The starting design is a 123-residue nanobody with no settled place on its target, a GNAT family acetyltransferase from Micrococcales. Every structure and binding outcome here is a prediction drawn from modeled complexes, and nothing is measured.

Target sequence: MFVALDGEKIIGWASAGSGRDGSAPTDCELEGIYVLASAYGSGAGQQLLDAAIGNDAAFLWMAENNPRAEAFYRRNRFERDGAEKTESFGGASVSVVRLSR

Starting nanobody: QVQLVESGGGLVQAGGSLRLSCAASGSISSYNRMGWYRQAPGKERELVAAIFSFGATDYADSVKGRFTISRDNAKNTVYLQMNSLKPEDTAVYYCNFEEFAPLPLGSLSANYWGKGTPVTVSS

In silico complex, binder last:
């Protein structure tokens, strides 16, 4: 778990671990990366990604229709690898796609 | 879905203490934040204290040193120990559970709220 701060205030966090998906292309999963909207464009997202997984091969799951996040991950050498699934979130179904590098 | 059950409010004299609790049940994700917001009459709802599932905490400046938030992840229950209470702490305290999607930049989150627990601090 990695936390980004502005002073004492938490503005973002990231977590990585052993993959929970046995069919995944690598053992490293970026489990989550979150940045508060007030901290967009600050470089916090890039710093969190680098802290969590460095230059390691890794995979992640993201919402299918999230062009901002997908652009960020593509700049970091991630591409959709063809895997898809549906997750429950907030009482609704969310289509998610796997990205890997 | 998540359901929240709050307890622990009431009437107390200034300088006194109260302990609030809030239990979350239902489908609980690994990435969440629990805590309390409060709303006094005529004012906007404001953060009091929050604690992440990974243990990090956030406090309003006005309660630092007097209030302590803690959680029991096995029970999905959060506690707020409120010491050295002042009349300006009088408000309805709302339990908040924020669930985070495992998404990259930005956040997709779902917020769940309790019904509210009145706290009155008399002088």

Residues are numbered sequentially along each chain, not by an antibody scheme. Each mutant is built on the running best, initially the starting design, and compared with it.

Does changing the binder's Phe52 to Lys in CDR2 and Phe100 to Gly in CDR3 raise, lower, or preserve predicted binding? It lowers it. Both positions give up an aromatic ring, but neither design docks convincingly, so contacts cannot explain the drop.

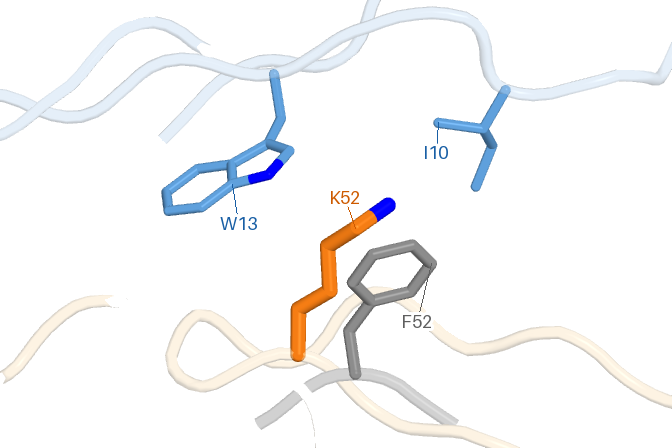
Phe52 to Lys, with the old side chain in gray, the new one in orange, and target Ile10 and Trp13 in blue. Each close-up shows one of several predicted models, with close polar atoms joined by dashes; only those that persist from model to model count as bonds in the text.

Is the CDR3 mutant with Leu103 to Tyr and Leu108 to Tyr a downgrade? No, it is predicted to be essentially a lateral move. Tyr103 rests against target Trp61, Glu87 and Val96, while Tyr108 grazes target Phe89 and Val94. These contacts bring no clear advantage, and both leucines stay.

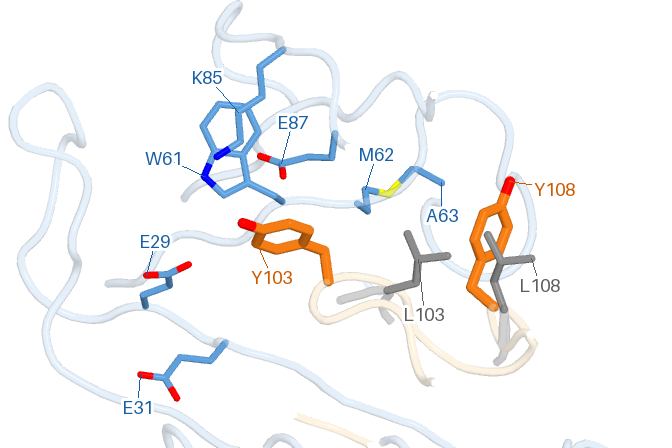
Leu103 to Tyr and Leu108 to Tyr, with target residues including Trp61 and Glu87.

If we change Phe52 to Asp and, in CDR3, Glu99 to Val, do we lose affinity? Yes, predicted affinity falls. There is no reliable pose to interpret. Both losing mutants put a charge at position 52, but each carries another substitution that could be responsible.

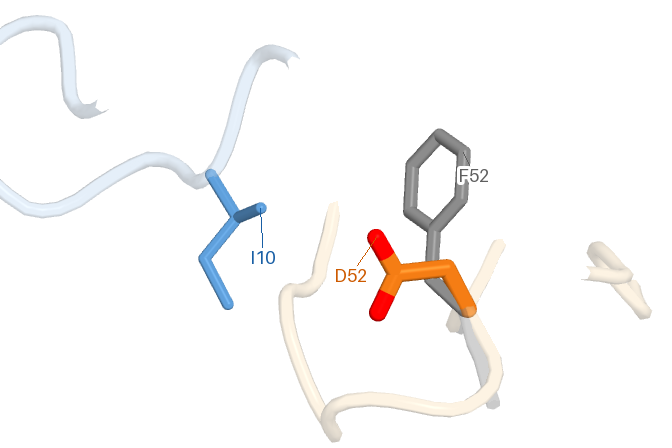
Phe52 to Asp near target Ile10, with the old binder laid onto the new pose.

Does Ser107 to Asn in CDR3 cost us anything? No, modeled binding holds. The asparagine hydrogen-bonds to target Tyr40 and the backbone of target Val35. Such bonds may only replace those made with water, which could explain the lack of gain. Ser107 stays.

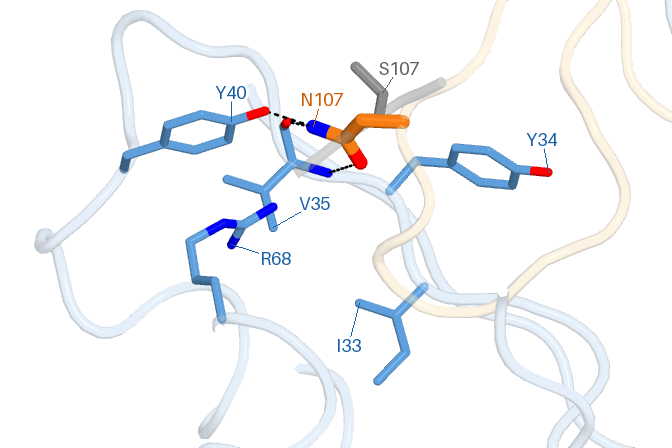
Ser107 to Asn, with target residues including Val35 and Tyr40.

What do Tyr31 to Val in CDR1 and Tyr112 to Gln in CDR3 do to predicted binding? They preserve it. Val31 offers a small hydrophobic surface to target Trp13, while Gln112 finds no lasting partner. Neither is carried forward.

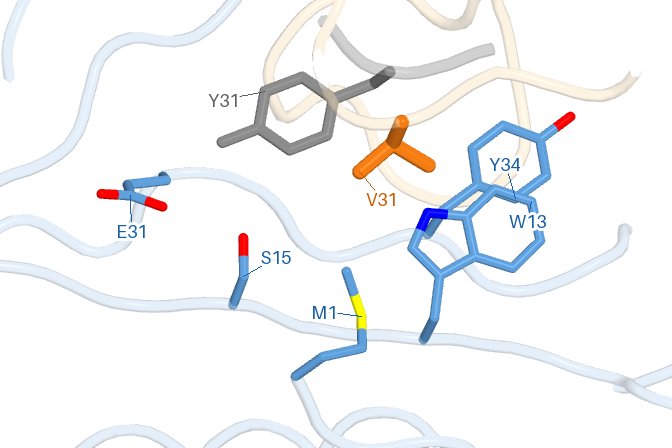
Tyr31 to Val, with target Trp13 and its neighbors.

Should we count Leu103 to Ile, Leu108 to Ile and Ala110 to Thr, all in CDR3, as a downgrade? No, the prediction is about level. These modest changes in shape and polarity leave the binder's placement uncertain, and the starting design remains the running best.

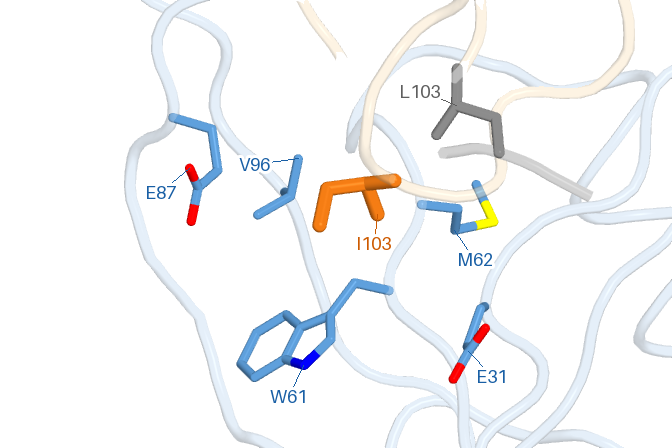
Leu103 to Ile near target Trp61, Glu87 and Val96, with the old binder laid onto the new pose.

Do we lose affinity with Glu99 to Leu, Pro104 to Gly and Gly106 to Tyr in CDR3? No, we gain predicted affinity, and this mutant becomes the running best. The binder now has a defined pose. Leu99 lies against target Phe89, the Gly104 backbone hydrogen-bonds to target Asn66 and the backbone of target Ala63, and Tyr106 brushes Asn66.

Leucine suits an aromatic neighbor better than a charged glutamate does, and glycine supplies the flexibility and backbone NH that proline lacks. Either could help, but this mutant cannot separate the substitutions.

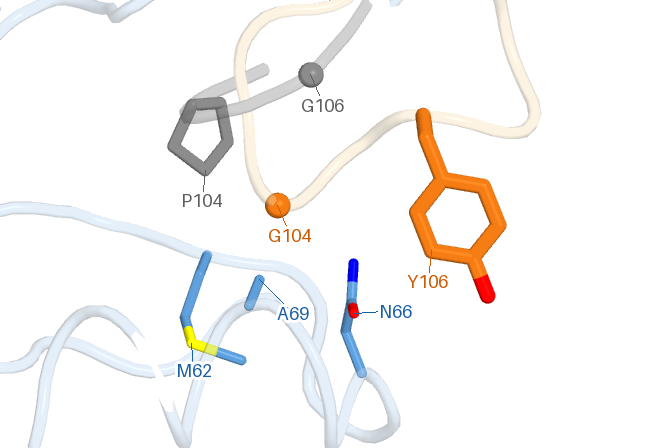
Pro104 to Gly and Gly106 to Tyr near target Met62, Asn66 and Ala69, with the old binder laid onto the new pose.

Is there a cost to pairing Arg33 to Ser in CDR1 with Gly104 to Lys? Yes, predicted binding falls sharply. Arg33 had only skimmed target Leu36, while Gly104 made backbone bonds to target Ala63 and Asn66. Now the defined pose is gone. Lysine may crowd the loop, though losing the arginine could matter as much.

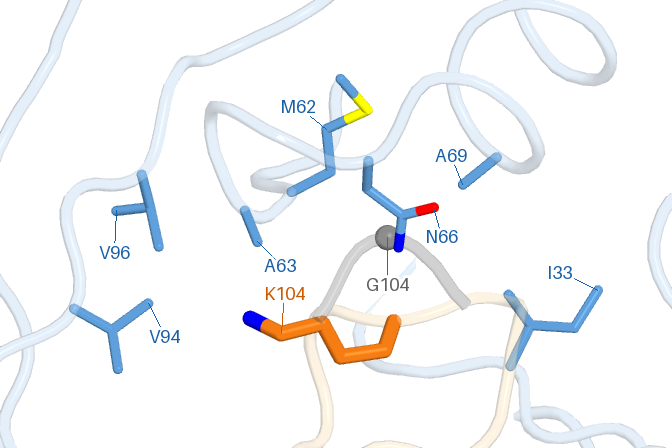
Gly104 to Lys, with target residues including Ala63 and Asn66.

Does Phe52 to Trp alone raise, lower, or preserve binding? It lowers predicted binding. Phe52 sits against target Ile10 and Trp13, and with tryptophan the binder no longer docks reliably. Both side chains are aromatic, so size or shape probably matters here.

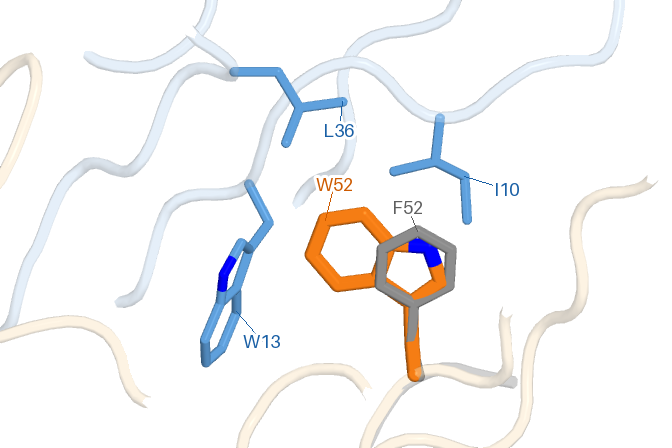
Phe52 to Trp, with target Ile10, Trp13 and Leu36.

Is the mutant combining Phe52 to Ile, Phe54 to Gly and Phe100 to Trp a downgrade? Yes, a large predicted one. All of these phenylalanines had touched target Trp13, with Phe52 also meeting the target's Ile10, Phe54 in CDR2 its Met1 and Val3, and Phe100 its Leu36. Reshaping this whole hydrophobic cluster plausibly explains why the pose is lost.

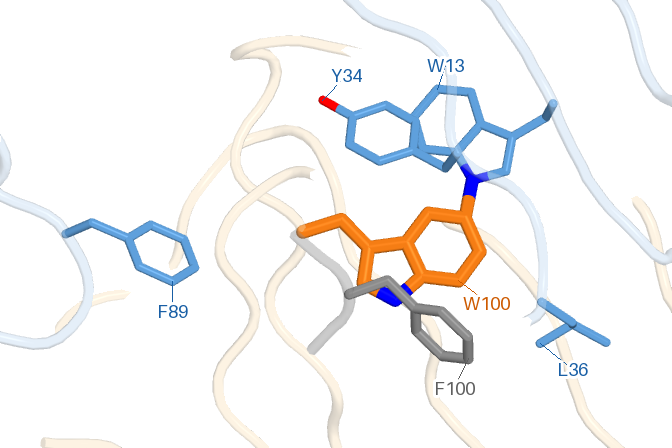
Phe100 to Trp, with target Trp13, Tyr34, Leu36 and Phe89.

If we change only Arg33 to Ile, do we lose affinity? Yes, predicted affinity falls steeply. The pose becomes uncertain, which the arginine's light contact with target Leu36 does not explain. Since position 33 is sensitive by itself, we cannot pin the earlier loss on Lys104.

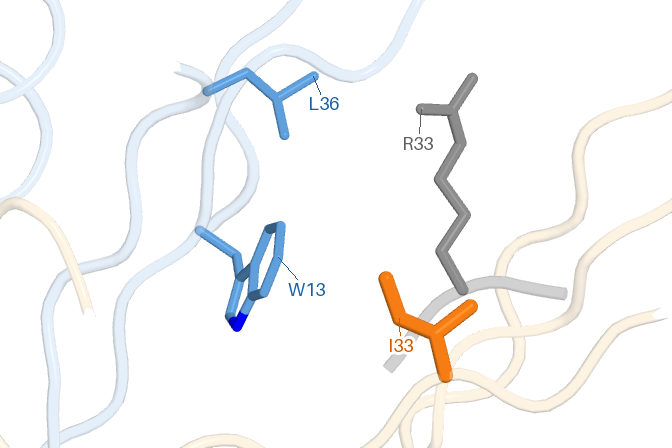
Arg33 to Ile, with target Trp13 and Leu36.

Does returning Tyr106 to Gly cost us anything? No, it gains predicted binding and becomes the running best. Either residue only grazes target Asn66, so contacts say little, though glycine may let the loop turn more easily. Leu99 and Gly104 together evidently improve on the start without the tyrosine.

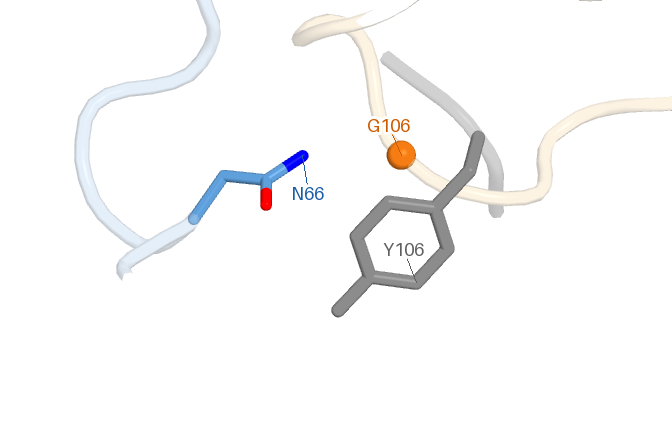
Tyr106 to Gly, with target Asn66.

Which way does Pro102 to Arg in CDR3 move predicted binding? It lowers it greatly. Proline had nestled against target Tyr34 and Phe89. Arginine instead lies along target Glu31 and forms a salt bridge with target Glu29, close to the like charge of target Arg20.

Binder Phe100 gains contact with target Tyr34, but binder Leu103 loses its packing and hydrogen bond with target Tyr73, and binder Asp58 leaves target Lys9. In this setting, repulsion and lost contacts seem to outweigh the salt bridge.

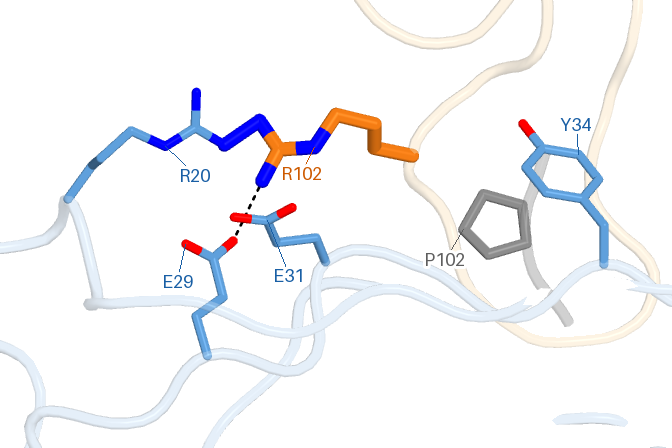
Pro102 to Arg near target Arg20, Glu29, Glu31 and Tyr34, with the old binder laid onto the new pose.

Is Phe52 to Trp with Pro102 to Glu a step down from the running best? Yes, a long step down in predicted binding. Trp52 keeps target Ile10 and Trp13, but Glu102 trades proline's aromatic partners for a faint touch on target Trp61. The pose shifts: binder Asn32 leaves target Trp13, Phe100 swaps target Leu36 for Tyr34, and Leu103 loses its hydrogen bond to target Tyr73. An acid may be unwelcome near the target's glutamates, though Trp52 could share the blame.

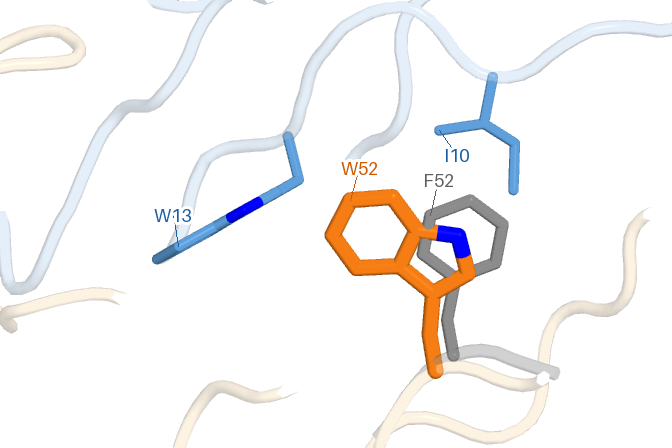
Phe52 to Trp, with target Ile10 and Trp13.

If we change Phe54 to Trp and Phe100 to Leu, do we lose affinity? No, we gain it in the model, and this mutant becomes the running best. Trp54 keeps target Met1 and Trp13 and exchanges Val3 for Ile10. Leu100 keeps target Trp13 and Leu36 and adds Tyr34, while binder Arg33 settles more firmly against Leu36. The hydrophobic cluster appears to fit better, although neither substitution can take sole credit.

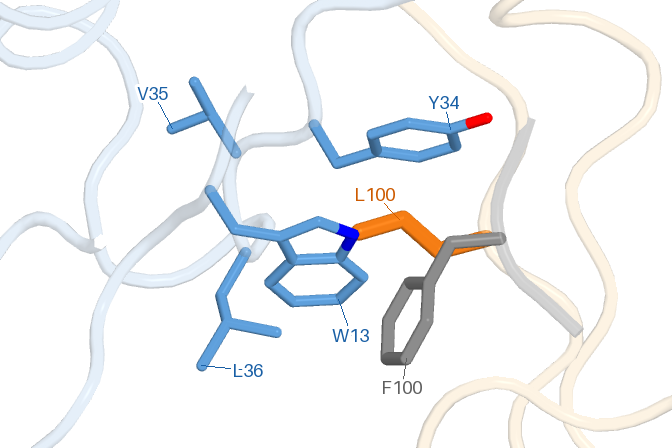
Phe100 to Leu, with target Trp13, Tyr34, Val35 and Leu36.

Does Phe52 to Trp cost anything in this new background? Yes, predicted binding weakens. The larger ring retains target Ile10 and Trp13 and even reaches Leu36, but binder Asp58 loses its packing against Ile10. The extra bulk may come at a neighbor's expense, and Phe52 stays.

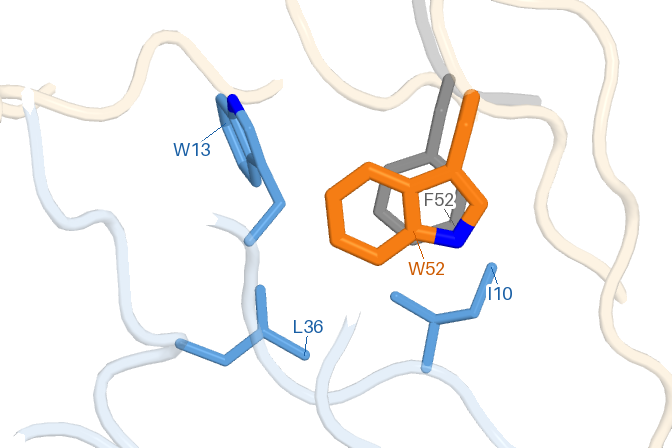
Phe52 to Trp, shown with target Ile10, Trp13 and Leu36.

Does Leu103 to Arg raise, lower, or preserve predicted binding? It lowers it by a wide margin. Leucine had tucked among target Ile33, Phe72 and Tyr73, its backbone hydrogen-bonded to Ile33 and Tyr73. Arginine moves to target Trp61 and the Glu31 backbone, forming salt bridges with target Asp21, Glu29 and Glu87 but approaching the target's positive Arg20 and Lys85.

In the shifted pose, binder Ser107 and Ala110 pick up target Asn66 and Phe89, respectively. However, Pro102 leaves target Tyr34 and Gly104 loses its backbone bonds. Salt bridges seem a poor exchange for a well-seated loop.

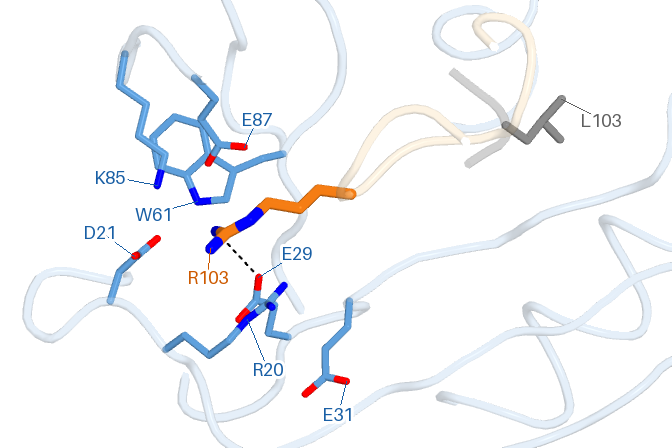
Leu103 to Arg near target Asp21, Glu29, Trp61 and Glu87, with the old binder laid onto the new pose.

Is Pro102 to Arg a downgrade now that Trp54 and Leu100 are in place? No, it is a predicted upgrade, and it is kept. Arginine gives up proline's contact with target Phe89 but retains Tyr34 and adds Gly32. It also hydrogen-bonds to the backbone of target Trp61 and forms a salt bridge with target Glu87.

Only positions 54 and 100 distinguish this mutant from the earlier Arg102 one. Together they seem to let the arginine find partners away from target Arg20 without disturbing binder Leu103.

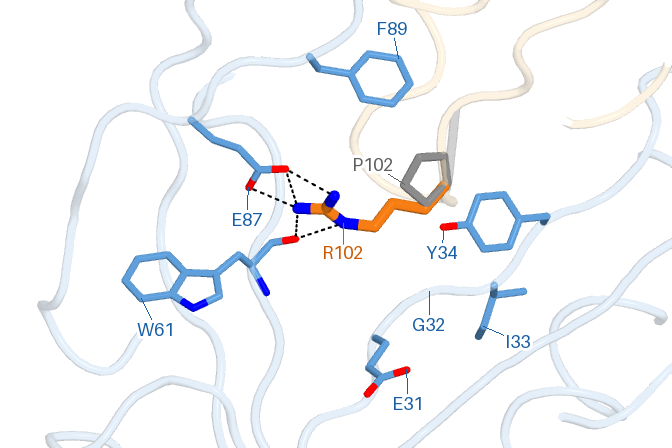
Pro102 to Arg, with target residues including Gly32, Tyr34, Trp61 and Glu87.

That mutant is the best overall, and it is predicted to bind far better than the start, with a confidently modeled interface. It carries Phe54 to Trp, Glu99 to Leu, Phe100 to Leu, Pro102 to Arg and Pro104 to Gly.

Final nanobody: QVQLVESGGGLVQAGGSLRLSCAASGSISSYNRMGWYRQAPGKERELVAAIFSWGATDYADSVKGRFTISRDNAKNTVYLQMNSLKPEDTAVYYCNFELLARLGLGSLSANYWGKGTPVTVSS

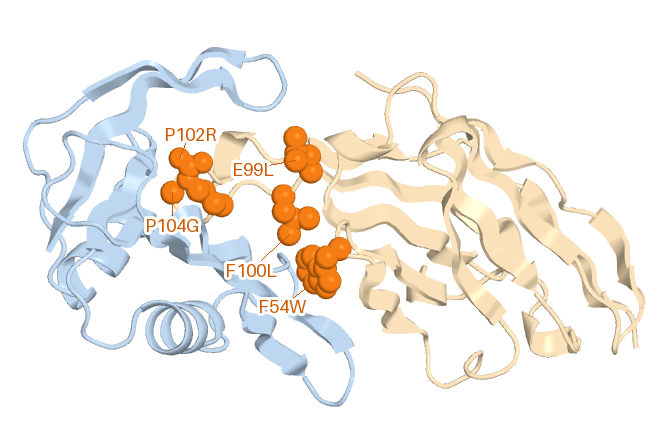
The whole final complex, with the target in pale blue, the binder in pale orange, and side chains that differ from the start as orange spheres.

For this target, the predictions favor a CDR3 held by hydrophobic side chains and backbone hydrogen bonds. Leu103 fits among target Ile33, Ala69, Phe72 and Tyr73, and Gly104 presents its backbone to target Ala63 and Asn66. The binder's aliphatic Leu99, Ala101, Leu105 and Leu108 gather around target Phe89, and glycine is preferred to tyrosine at 106. Arginine at 102 is favored alongside Trp54 and Leu100, where it reaches target Glu87.

The predictions also favor covering the target's Met1, Ile10, Trp13 and Leu36 with the binder's aromatic Phe52 and Trp54 and aliphatic Leu100, supported by Asn32, Arg33 and Asp58. Nearby, framework residues Asp61 and Lys64 form salt bridges with target Lys9 and Glu8, respectively.

The clearest things to avoid in the binder are tryptophan at 52, isoleucine at 33 and arginine at 103. Charges at 52, glutamate at 102 and lysine at 104 are suspect too, though they appear only alongside other substitutions. New salt bridges improve predicted binding here only when Leu103 and the backbone bonds around it stay in place.